# Side-chain swaps in a minibinder against a YbaK domain

The site on this YbaK/aminoacyl-tRNA synthetase-associated domain-containing protein poses a mixed chemical problem. Arginines and a lysine share the surface with acidic residues, hydrophobic side chains and exposed backbone, and a binder has to compensate for the water it strips from any polar group it covers.

Target sequence: MSRDLDLQPDTSQRLLSLLDDARAPYRLIRHAPEGRTDLASGLRGHPLDQAAKCLVVRVGTGRRSRRYVLAVVPGDRRLDMSRVRELYGGTDAAFAAREVAESLSGCVSGCVVPFTFRPDLDLVVDPALLVHDRIYFNAARLDLSVALPVSAYLSLARPRTAPLTVPPTGTRPLAGALGTAGAAAGSGRA

Starting binder sequence: KTEDEDIEESARAMKLILAIGKEHGFTKDEAESFQEFVYEHNHALASLSRETIEKFARQFRREKLE

A model of the two together, with the target as the first chain:
Amino acid sequence: MSRDLDLQPDTSQRLLSLLDDARAPYRLIRHAPEGRTDLASGLRGHPLDQAAKCLVVRVGTGRRSRRYVLAVVPGDRRLDMSRVRELYGGTDAAFAAREVAESLSGCVSGCVVPFTFRPDLDLVVDPALLVHDRIYFNAARLDLSVALPVSAYLSLARPRTAPLTVPPTGTRPLAGALGTAGAAAGSGRA
Amino acid sequence: KTEDEDIEESARAMKLILAIGKEHGFTKDEAESFQEFVYEHNHALASLSRETIEKFARQFRREKLE
Repeated sequence: MSRDLDLQPDTSQRLLSLLDDARAPYRLIRHAPEGRTDLASGLRGHPLDQAAKCLVVRVGTGRRSRRYVLAVVPGDRRLDMSRVRELYGGTDAAFAAREVAESLSGCVSGCVVPFTFRPDLDLVVDPALLVHDRIYFNAARLDLSVALPVSAYLSLARPRTAPLTVPPTGTRPLAGALGTAGAAAGSGRA
Repeated sequence: KTEDEDIEESARAMKLILAIGKEHGFTKDEAESFQEFVYEHNHALASLSRETIEKFARQFRREKLE
């Protein structure tokens, strides 16, 4: 398998082969090229909170030590960088440089899949995404997406789960208002 | 890419994004949201230049703050 991967098609074909081999009941969605989660959700025709927004984060864990994390969150929520840092007992966290994110994920930015194929990229998923029947994401291509049942996703990707998003809180003066504003802003935030 | 080059590149990008956010008057919370916005919008774009980040700042204000 690993030697054959050097001769295998790109990441999109690797993902689809994984899904096919598992007989996962996924659906392909073809659309105009789009890398923004909110715009792609519109093209795919589903609510933004069902989009799997994939962000690569570097977490410093000590002197010259770090972990790279593929953080997967609902498309209508903002990643809480401090939660990612704390999950690893880290000293700092930041989005990985574009080239590093593309190298670790095997994807062009904007179409990172919520799967990891390398041991040096950890997969962590916010449980808020997993409350849905299915999730949607670009399939390592700007013009092709997958709708995948959450149950199939969990059995195949086997992610670590942890809260990764800014909580719907009274961080602003009105506790309920942020959640409502966050939903509207979340669609534009993706 | 070496570990040191990745750290340097990430730090330079973060500093530039935050500096431009400050020039546009973003609060601390808004600047953090702006950083994620830039990260997501740079998916199919070439290099992340000052000009590009300034365009993102204007777009971010229009879409998220106004």

The binder is a 66-residue minibinder with three helices. All structures are computed, as is every verdict on whether a swap strengthens, weakens or maintains binding; nothing is measured. Each mutant is built on and compared with the best design so far, called the reference.

## H43M

The H43M mutant performs about as well as the starting design in silico and is not kept. In the loop after helix 2, binder His43 lies against target Gly35, Ser109 and Gly110. Methionine touches target Ala101 and Ser109 in a shifted pose, apparently trading one modest patch of contact for another.

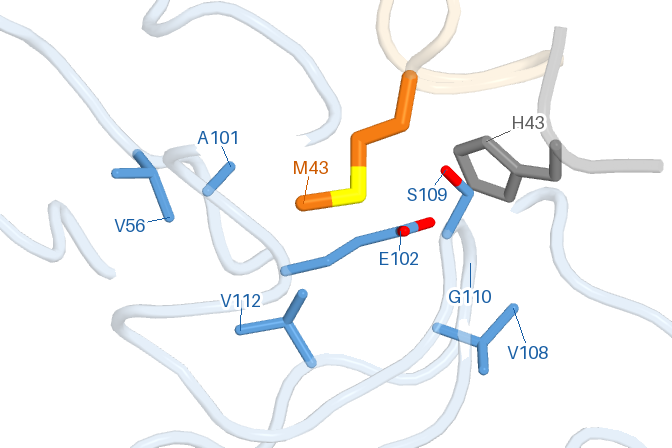
H43M near target Ala101 and Ser109, with the old binder overlaid on the new pose, the old side chain gray, the new one orange and target residues blue. In every panel, a dashed line is a polar contact in that particular model; a bond that most other predictions lack is treated as absent in the text.

## E36M and L45Y

Together, E36M and L45Y are expected to give a weaker binder. Glu36, on binder helix 2, forms a salt bridge with target Lys53, hydrogen-bonds to the Leu79 backbone and rests against Leu55, Arg78 and Phe95. Binder loop residue Leu45 only grazes target Arg98. The mutant cannot be placed reliably; losing the carboxylate is a plausible cause, but neither swap is tested alone.

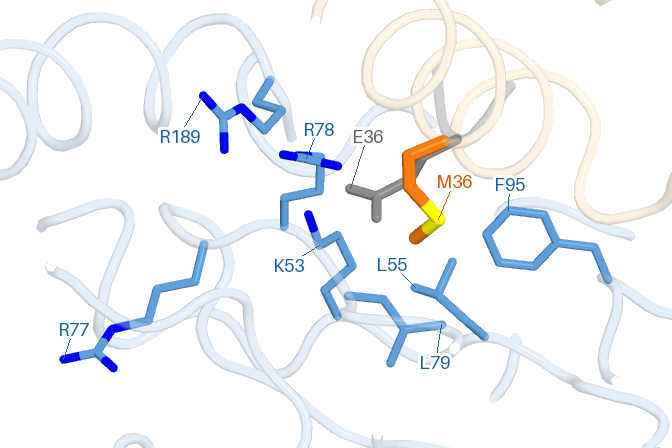
E36M overlaid on the earlier pose, near target Lys53, Leu55 and Leu79.

## H43M and A44D

Pairing H43M with A44D outperforms the reference by a wide margin in silico, and both swaps carry forward. Binder Ala44 has no lasting contact, whereas Asp44 forms a salt bridge with target Arg98. The pose shifts, and binder Met43 settles among target Arg98, Ala101, Glu102, Val108 and Ser109, its backbone hydrogen-bonding to Ser109. Since H43M alone is neutral, the aspartate appears to make the difference, perhaps by anchoring the loop. Whether it needs the methionine is untested.

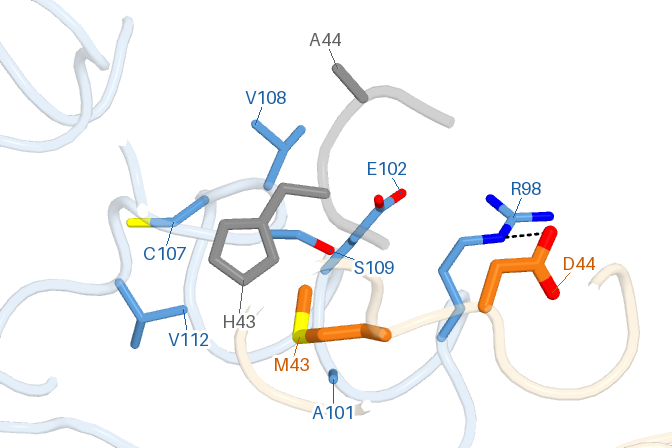
H43M and A44D near target Arg98, Val108 and Ser109, with the old binder overlaid on the new pose.

## Y39L

Y39L badly underperforms the new reference in silico. On binder helix 2, Tyr39 covers target Leu55 and Phe95 and hydrogen-bonds to the Ala96 backbone. No dependable pose emerges with leucine, which is hydrophobic but probably cannot replace the ring's reach and its hydroxyl.

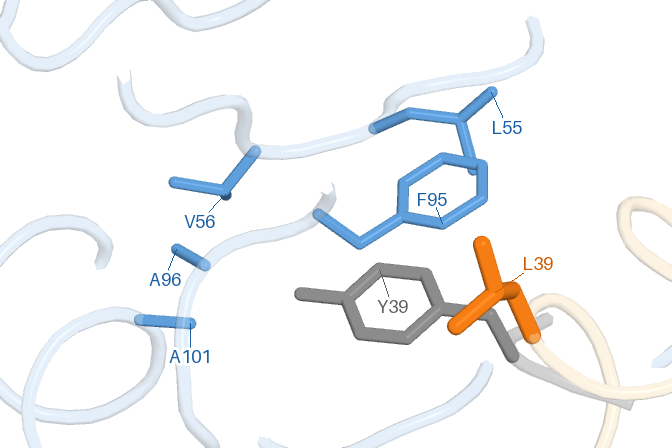
Y39L overlaid on the earlier pose, beside target Leu55, Phe95 and Ala96.

## E36Y and E40H

A much weaker binder is expected from E36Y with E40H. Both swaps remove acids from helix 2: Glu36 pairs with target Lys53, while binder Glu40 leans on that lysine and hydrogen-bonds to the side chain and backbone of target Thr37. Lost charge complementarity may be responsible, though the pose is uncertain and the blame cannot be divided.

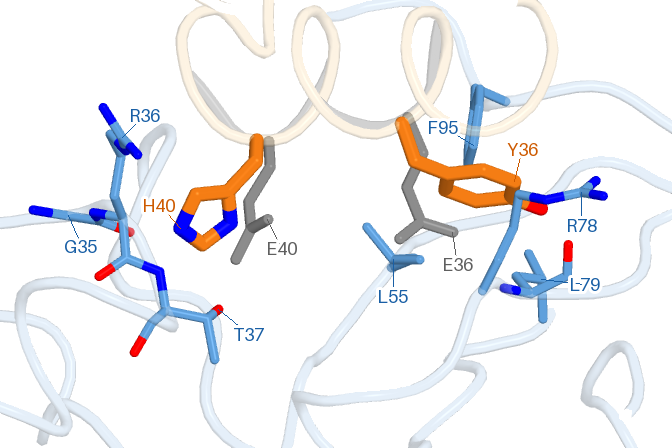
E36Y and E40H overlaid on the earlier pose, near target Thr37, Arg78 and Phe95.

## E3Q and E36W

The mutant carrying E3Q and E36W falls far below the reference in silico. Glu3, on binder helix 1, forms a salt bridge with target Arg66 and a hydrogen bond with Tyr68. Glutamine removes that charge, while tryptophan puts a bulky ring where binder Glu36 meets target Lys53. Either could explain why the model finds no convincing placement.

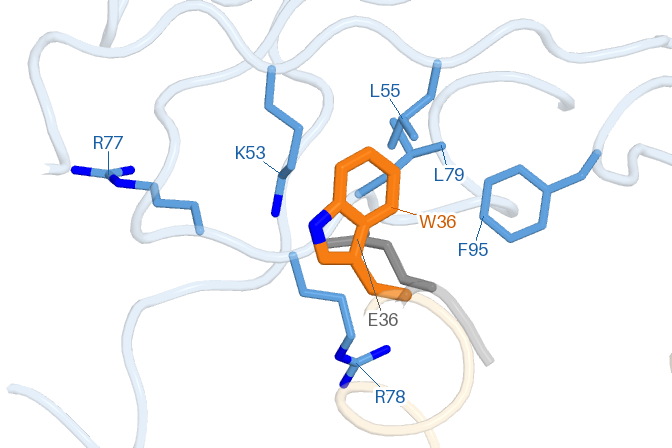
E36W overlaid on the earlier pose, near target Lys53, Arg78 and Leu79.

## E3R and Q59L

Combining E3R with Q59L is expected to weaken binding greatly. Arginine at binder position 3 would face target Arg66 with a like charge, replacing a salt bridge. Gln59, on binder helix 3, only brushes target Arg36. Repulsion is a tempting explanation, but with paired swaps and no trustworthy pose, Q59L cannot be cleared.

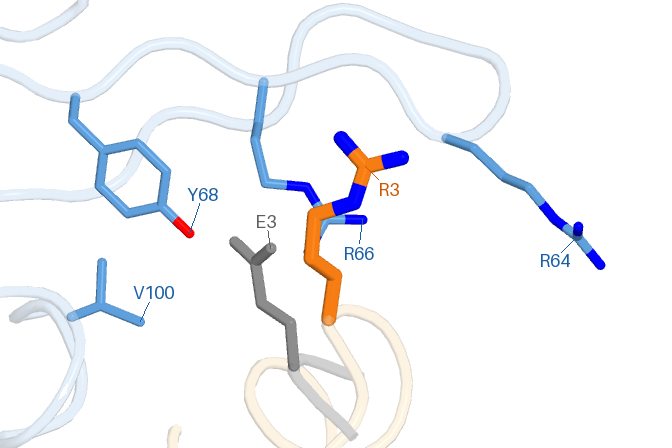
E3R with target Arg64, Arg66, Tyr68 and Val100.

## Q35L

Q35L leaves predicted binding essentially unchanged, so the reference stands. On binder helix 2, leucine makes fuller contact with target Phe95 than glutamine does, while binder Glu32 stops resting against target Arg78. The small gain and loss may cancel.

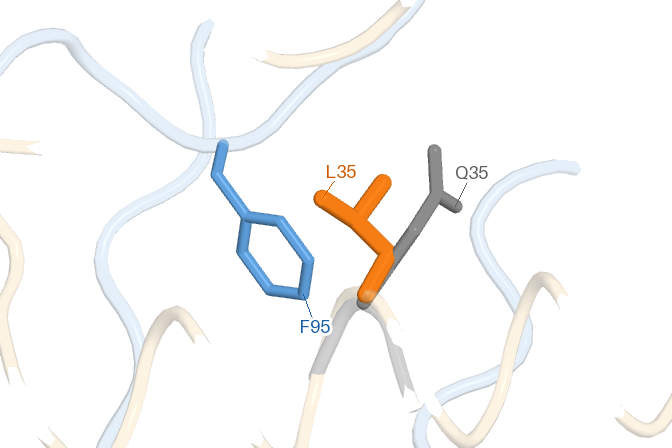
Q35L beside target Phe95.

## Q59H

On its own, Q59H underperforms heavily in silico. Histidine gives up the faint contact between binder Gln59 and target Arg36. Elsewhere, binder Glu32 loses its packing against target Arg78, and binder Lys64 moves away from the like charge of target Arg36. These small changes do not explain so large a drop.

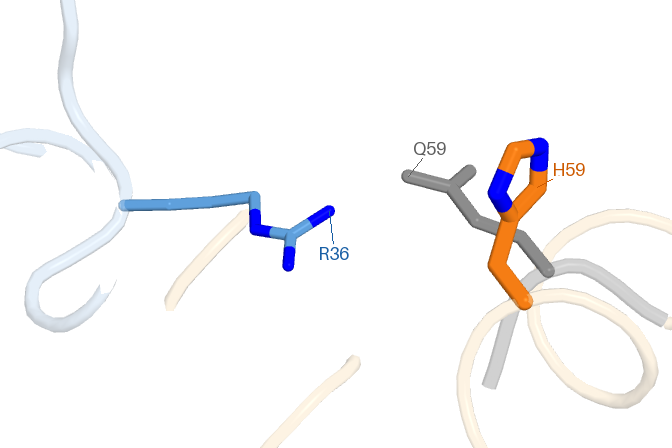
Q59H near target Arg36.

## E36D

The E36D mutant is expected to be a far weaker binder, and its placement is unresolved. Aspartate keeps the charge but is shorter by one methylene. This suggests that binder position 36 needs glutamate's length to engage both target Lys53 and the Leu79 backbone.

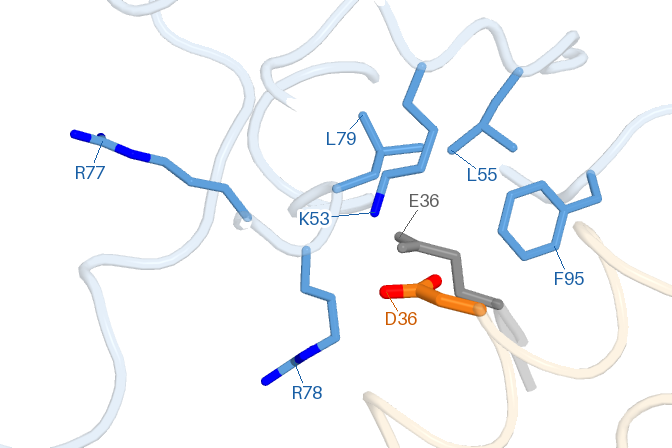
E36D overlaid on the earlier pose, near target Lys53 and Leu79.

## D44W

D44W underperforms the reference in silico. Tryptophan in the binder loop lies against target Arg98 and Ser109 but forfeits the salt bridge, and neighboring binder Met43 loses contact with target Arg98 and Ala101. The added surface apparently does not repay these losses.

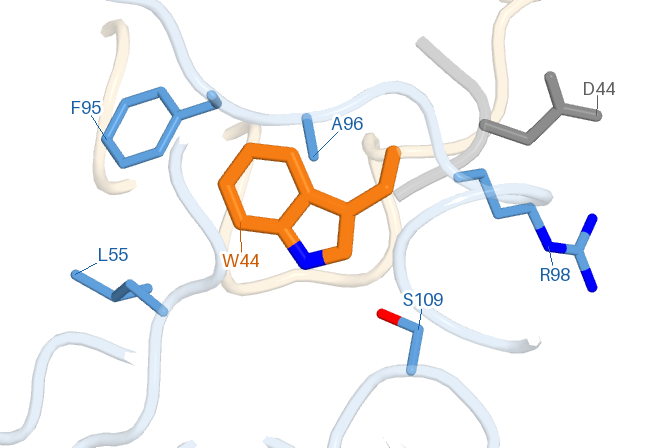
D44W with target Phe95, Arg98 and Ser109.

## D44S

With D44S, predicted binding drops sharply. Serine still touches target Arg98 but cannot pair with its charge, and binder Glu40 loses its hydrogen bond to the target Thr37 backbone. Alanine, tryptophan and serine all trail aspartate here, which points to the salt bridge as the useful feature.

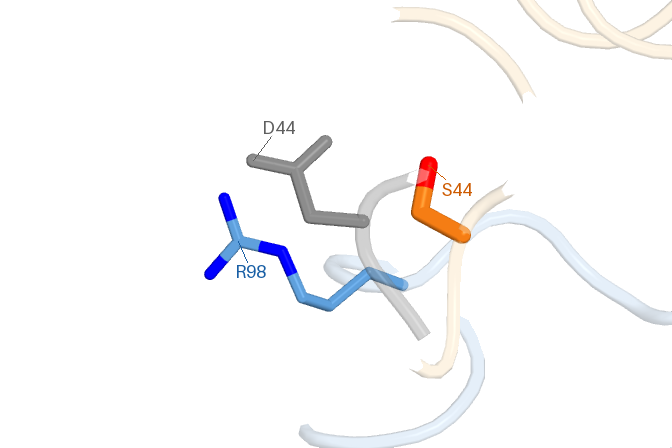
D44S beside target Arg98.

## E36S and Y39P

E36S together with Y39P is expected to produce a much weaker binder. Serine cannot reproduce the salt bridge to target Lys53, and proline removes the ring that covers target Leu55 and Phe95. Proline may also distort binder helix 2, as it lacks a backbone amide hydrogen. There is no reliable pose, and the effects cannot be separated.

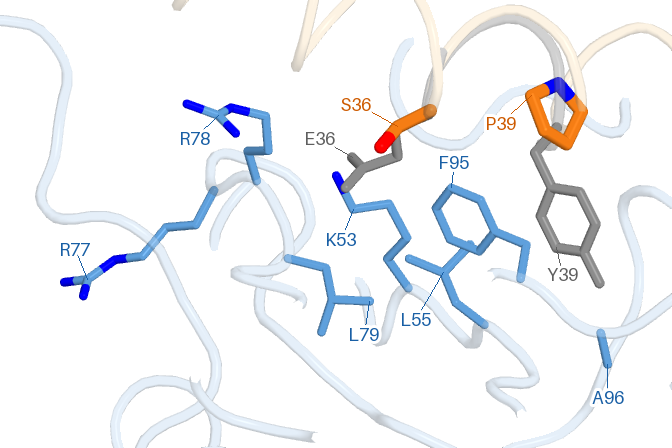
E36S and Y39P overlaid on the earlier pose, near target Lys53, Leu55 and Phe95.

## M14Q

M14Q strongly outperforms the reference in silico and takes its place. On binder helix 1, Met14 simply rests against target Phe95. Glutamine preserves that contact and adds a hydrogen bond to the Phe95 backbone, while binder Gln35 also comes to lie against this residue. The gain probably comes from satisfying a backbone polar group with a side chain of similar length.

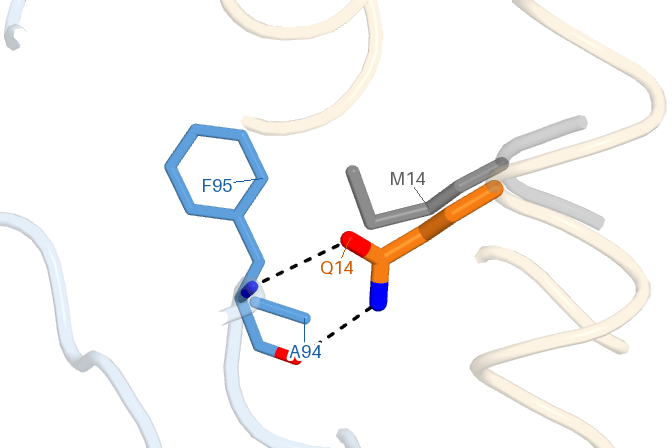
M14Q beside target Ala94 and Phe95.

## D6L

The D6L mutant is expected to be a stronger binder and becomes the reference. In the starting design, Asp6 on binder helix 1 forms a salt bridge with target Arg58, but by this stage it merely sits near the like charge of target Glu99. Leucine packs against that glutamate, likely replacing repulsion with useful contact. A residue's value can change with the pose around it.

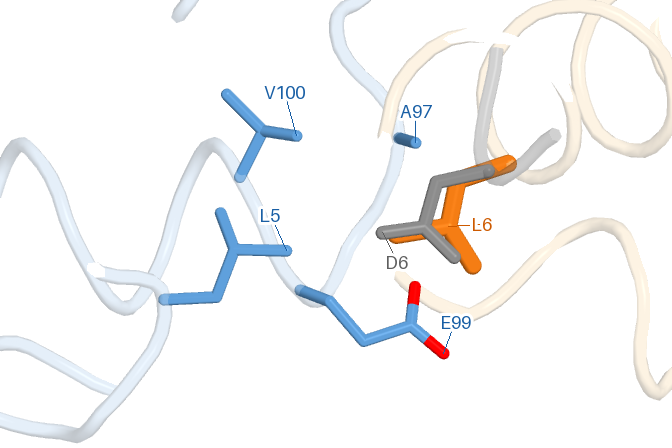
D6L with target Ala97, Glu99 and Val100.

## I7W

I7W roughly ties with the reference in silico and is not carried forward. On binder helix 1, Ile7 contacts target Arg58 and Arg66, whereas tryptophan contacts Arg58 and Ala94. The pose shifts, separating binder Glu36 from target Leu55 and binder Met43 from target Ala101, and breaking the hydrogen bond from binder Tyr39 to target Ala96. Those losses may offset whatever the larger ring adds.

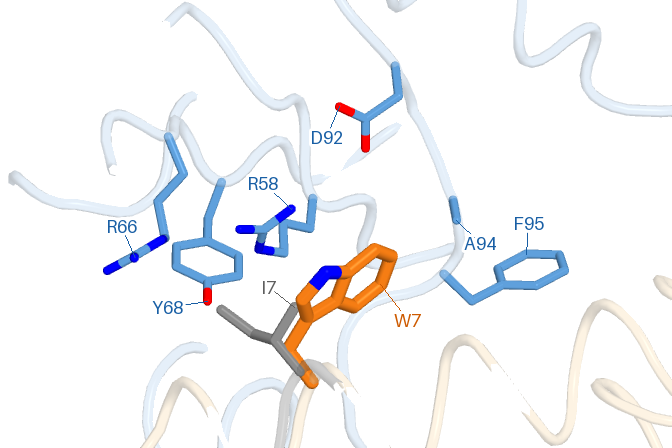
I7W with target Arg58, Arg66 and Ala94.

## Y39F and K64Q

Y39F with K64Q underperforms by a large margin in silico. Phenylalanine still covers target Leu55 and Phe95 but has no hydroxyl for the Ala96 backbone. On binder helix 3, glutamine loses the salt bridge from Lys64 to target Asp38, along with its proximity to the like-charged Arg36. Binder Glu32 also loses packing against target Arg78. Either missing polar link could matter, so the hydroxyl's own contribution remains open.

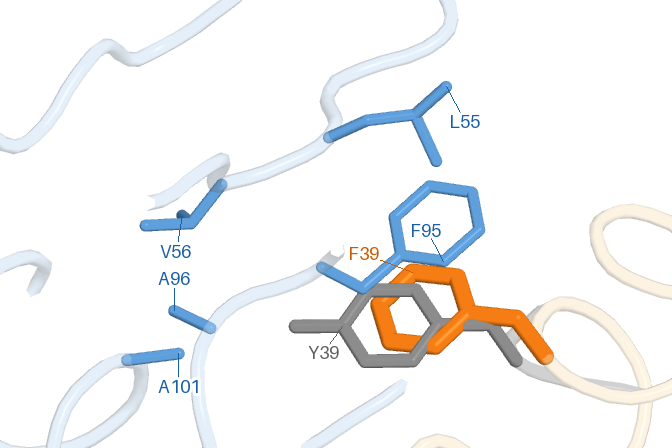
Y39F with target Leu55, Phe95 and Ala96.

## E63Q

E63Q is expected to make a far weaker binder. Glu63, on binder helix 3, pairs with target Arg36 despite lying near Asp38, while glutamine holds no stable contact. Binder Asp29 and Glu32 also lose their salt bridges to target Arg78, suggesting that this charge helps seat the binder well beyond its own neighborhood.

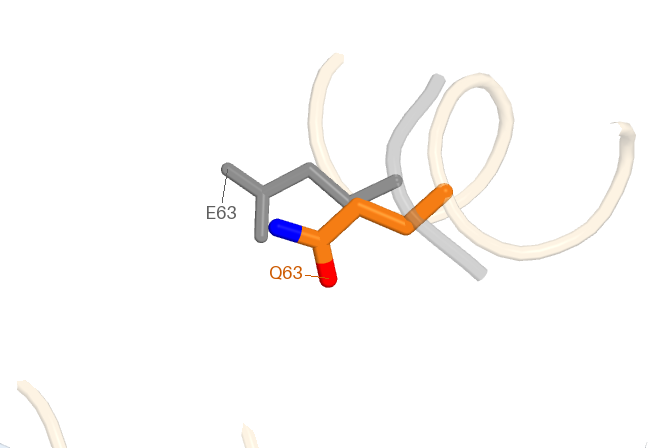
E63Q with the old binder overlaid on the new pose and no target residue close enough to draw.

## The design with D6L, M14Q, H43M and A44D

The best design overall carries D6L, M14Q, H43M and A44D. It far outperforms the start in silico, and its interface is modelled with confidence.

Final binder sequence: KTEDELIEESARAQKLILAIGKEHGFTKDEAESFQEFVYEHNMDLASLSRETIEKFARQFRREKLE

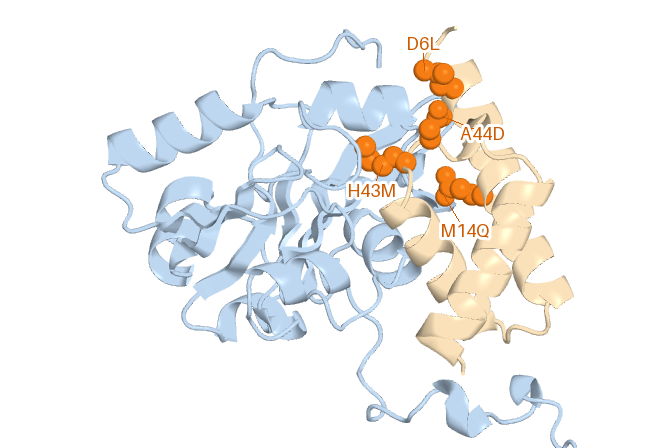
The whole final complex, with the target pale blue, the binder pale orange and the side chains that differ from the start as orange spheres.

## What this target wants from a binder

The predictions favor acids placed to meet the target's basic residues: binder Glu36 at target Lys53, binder Asp44 at target Arg98, and binder Glu63 at target Arg36. Single swaps support each, and at position 36 length appears to matter even when charge is kept.

Around target Leu55 and Phe95, they favor side chains that both pack and hydrogen-bond to the backbone, namely binder Tyr39 and Gln14. Near target Glu99, leucine is preferred to aspartate at binder position 6. Binder Met43 fits well alongside Asp44 but brings no predicted gain alone, and neither does extra hydrophobic surface at positions 7 or 35.

The computed results argue against shortening or replacing binder Glu36, neutralizing Asp44 or Glu63, and trading Tyr39 for leucine. They also disfavor histidine at position 59, for unclear reasons. Binder Glu3, Glu40 and Lys64 make plausible polar contacts and are sensible to retain, although the evidence for each comes only from paired swaps.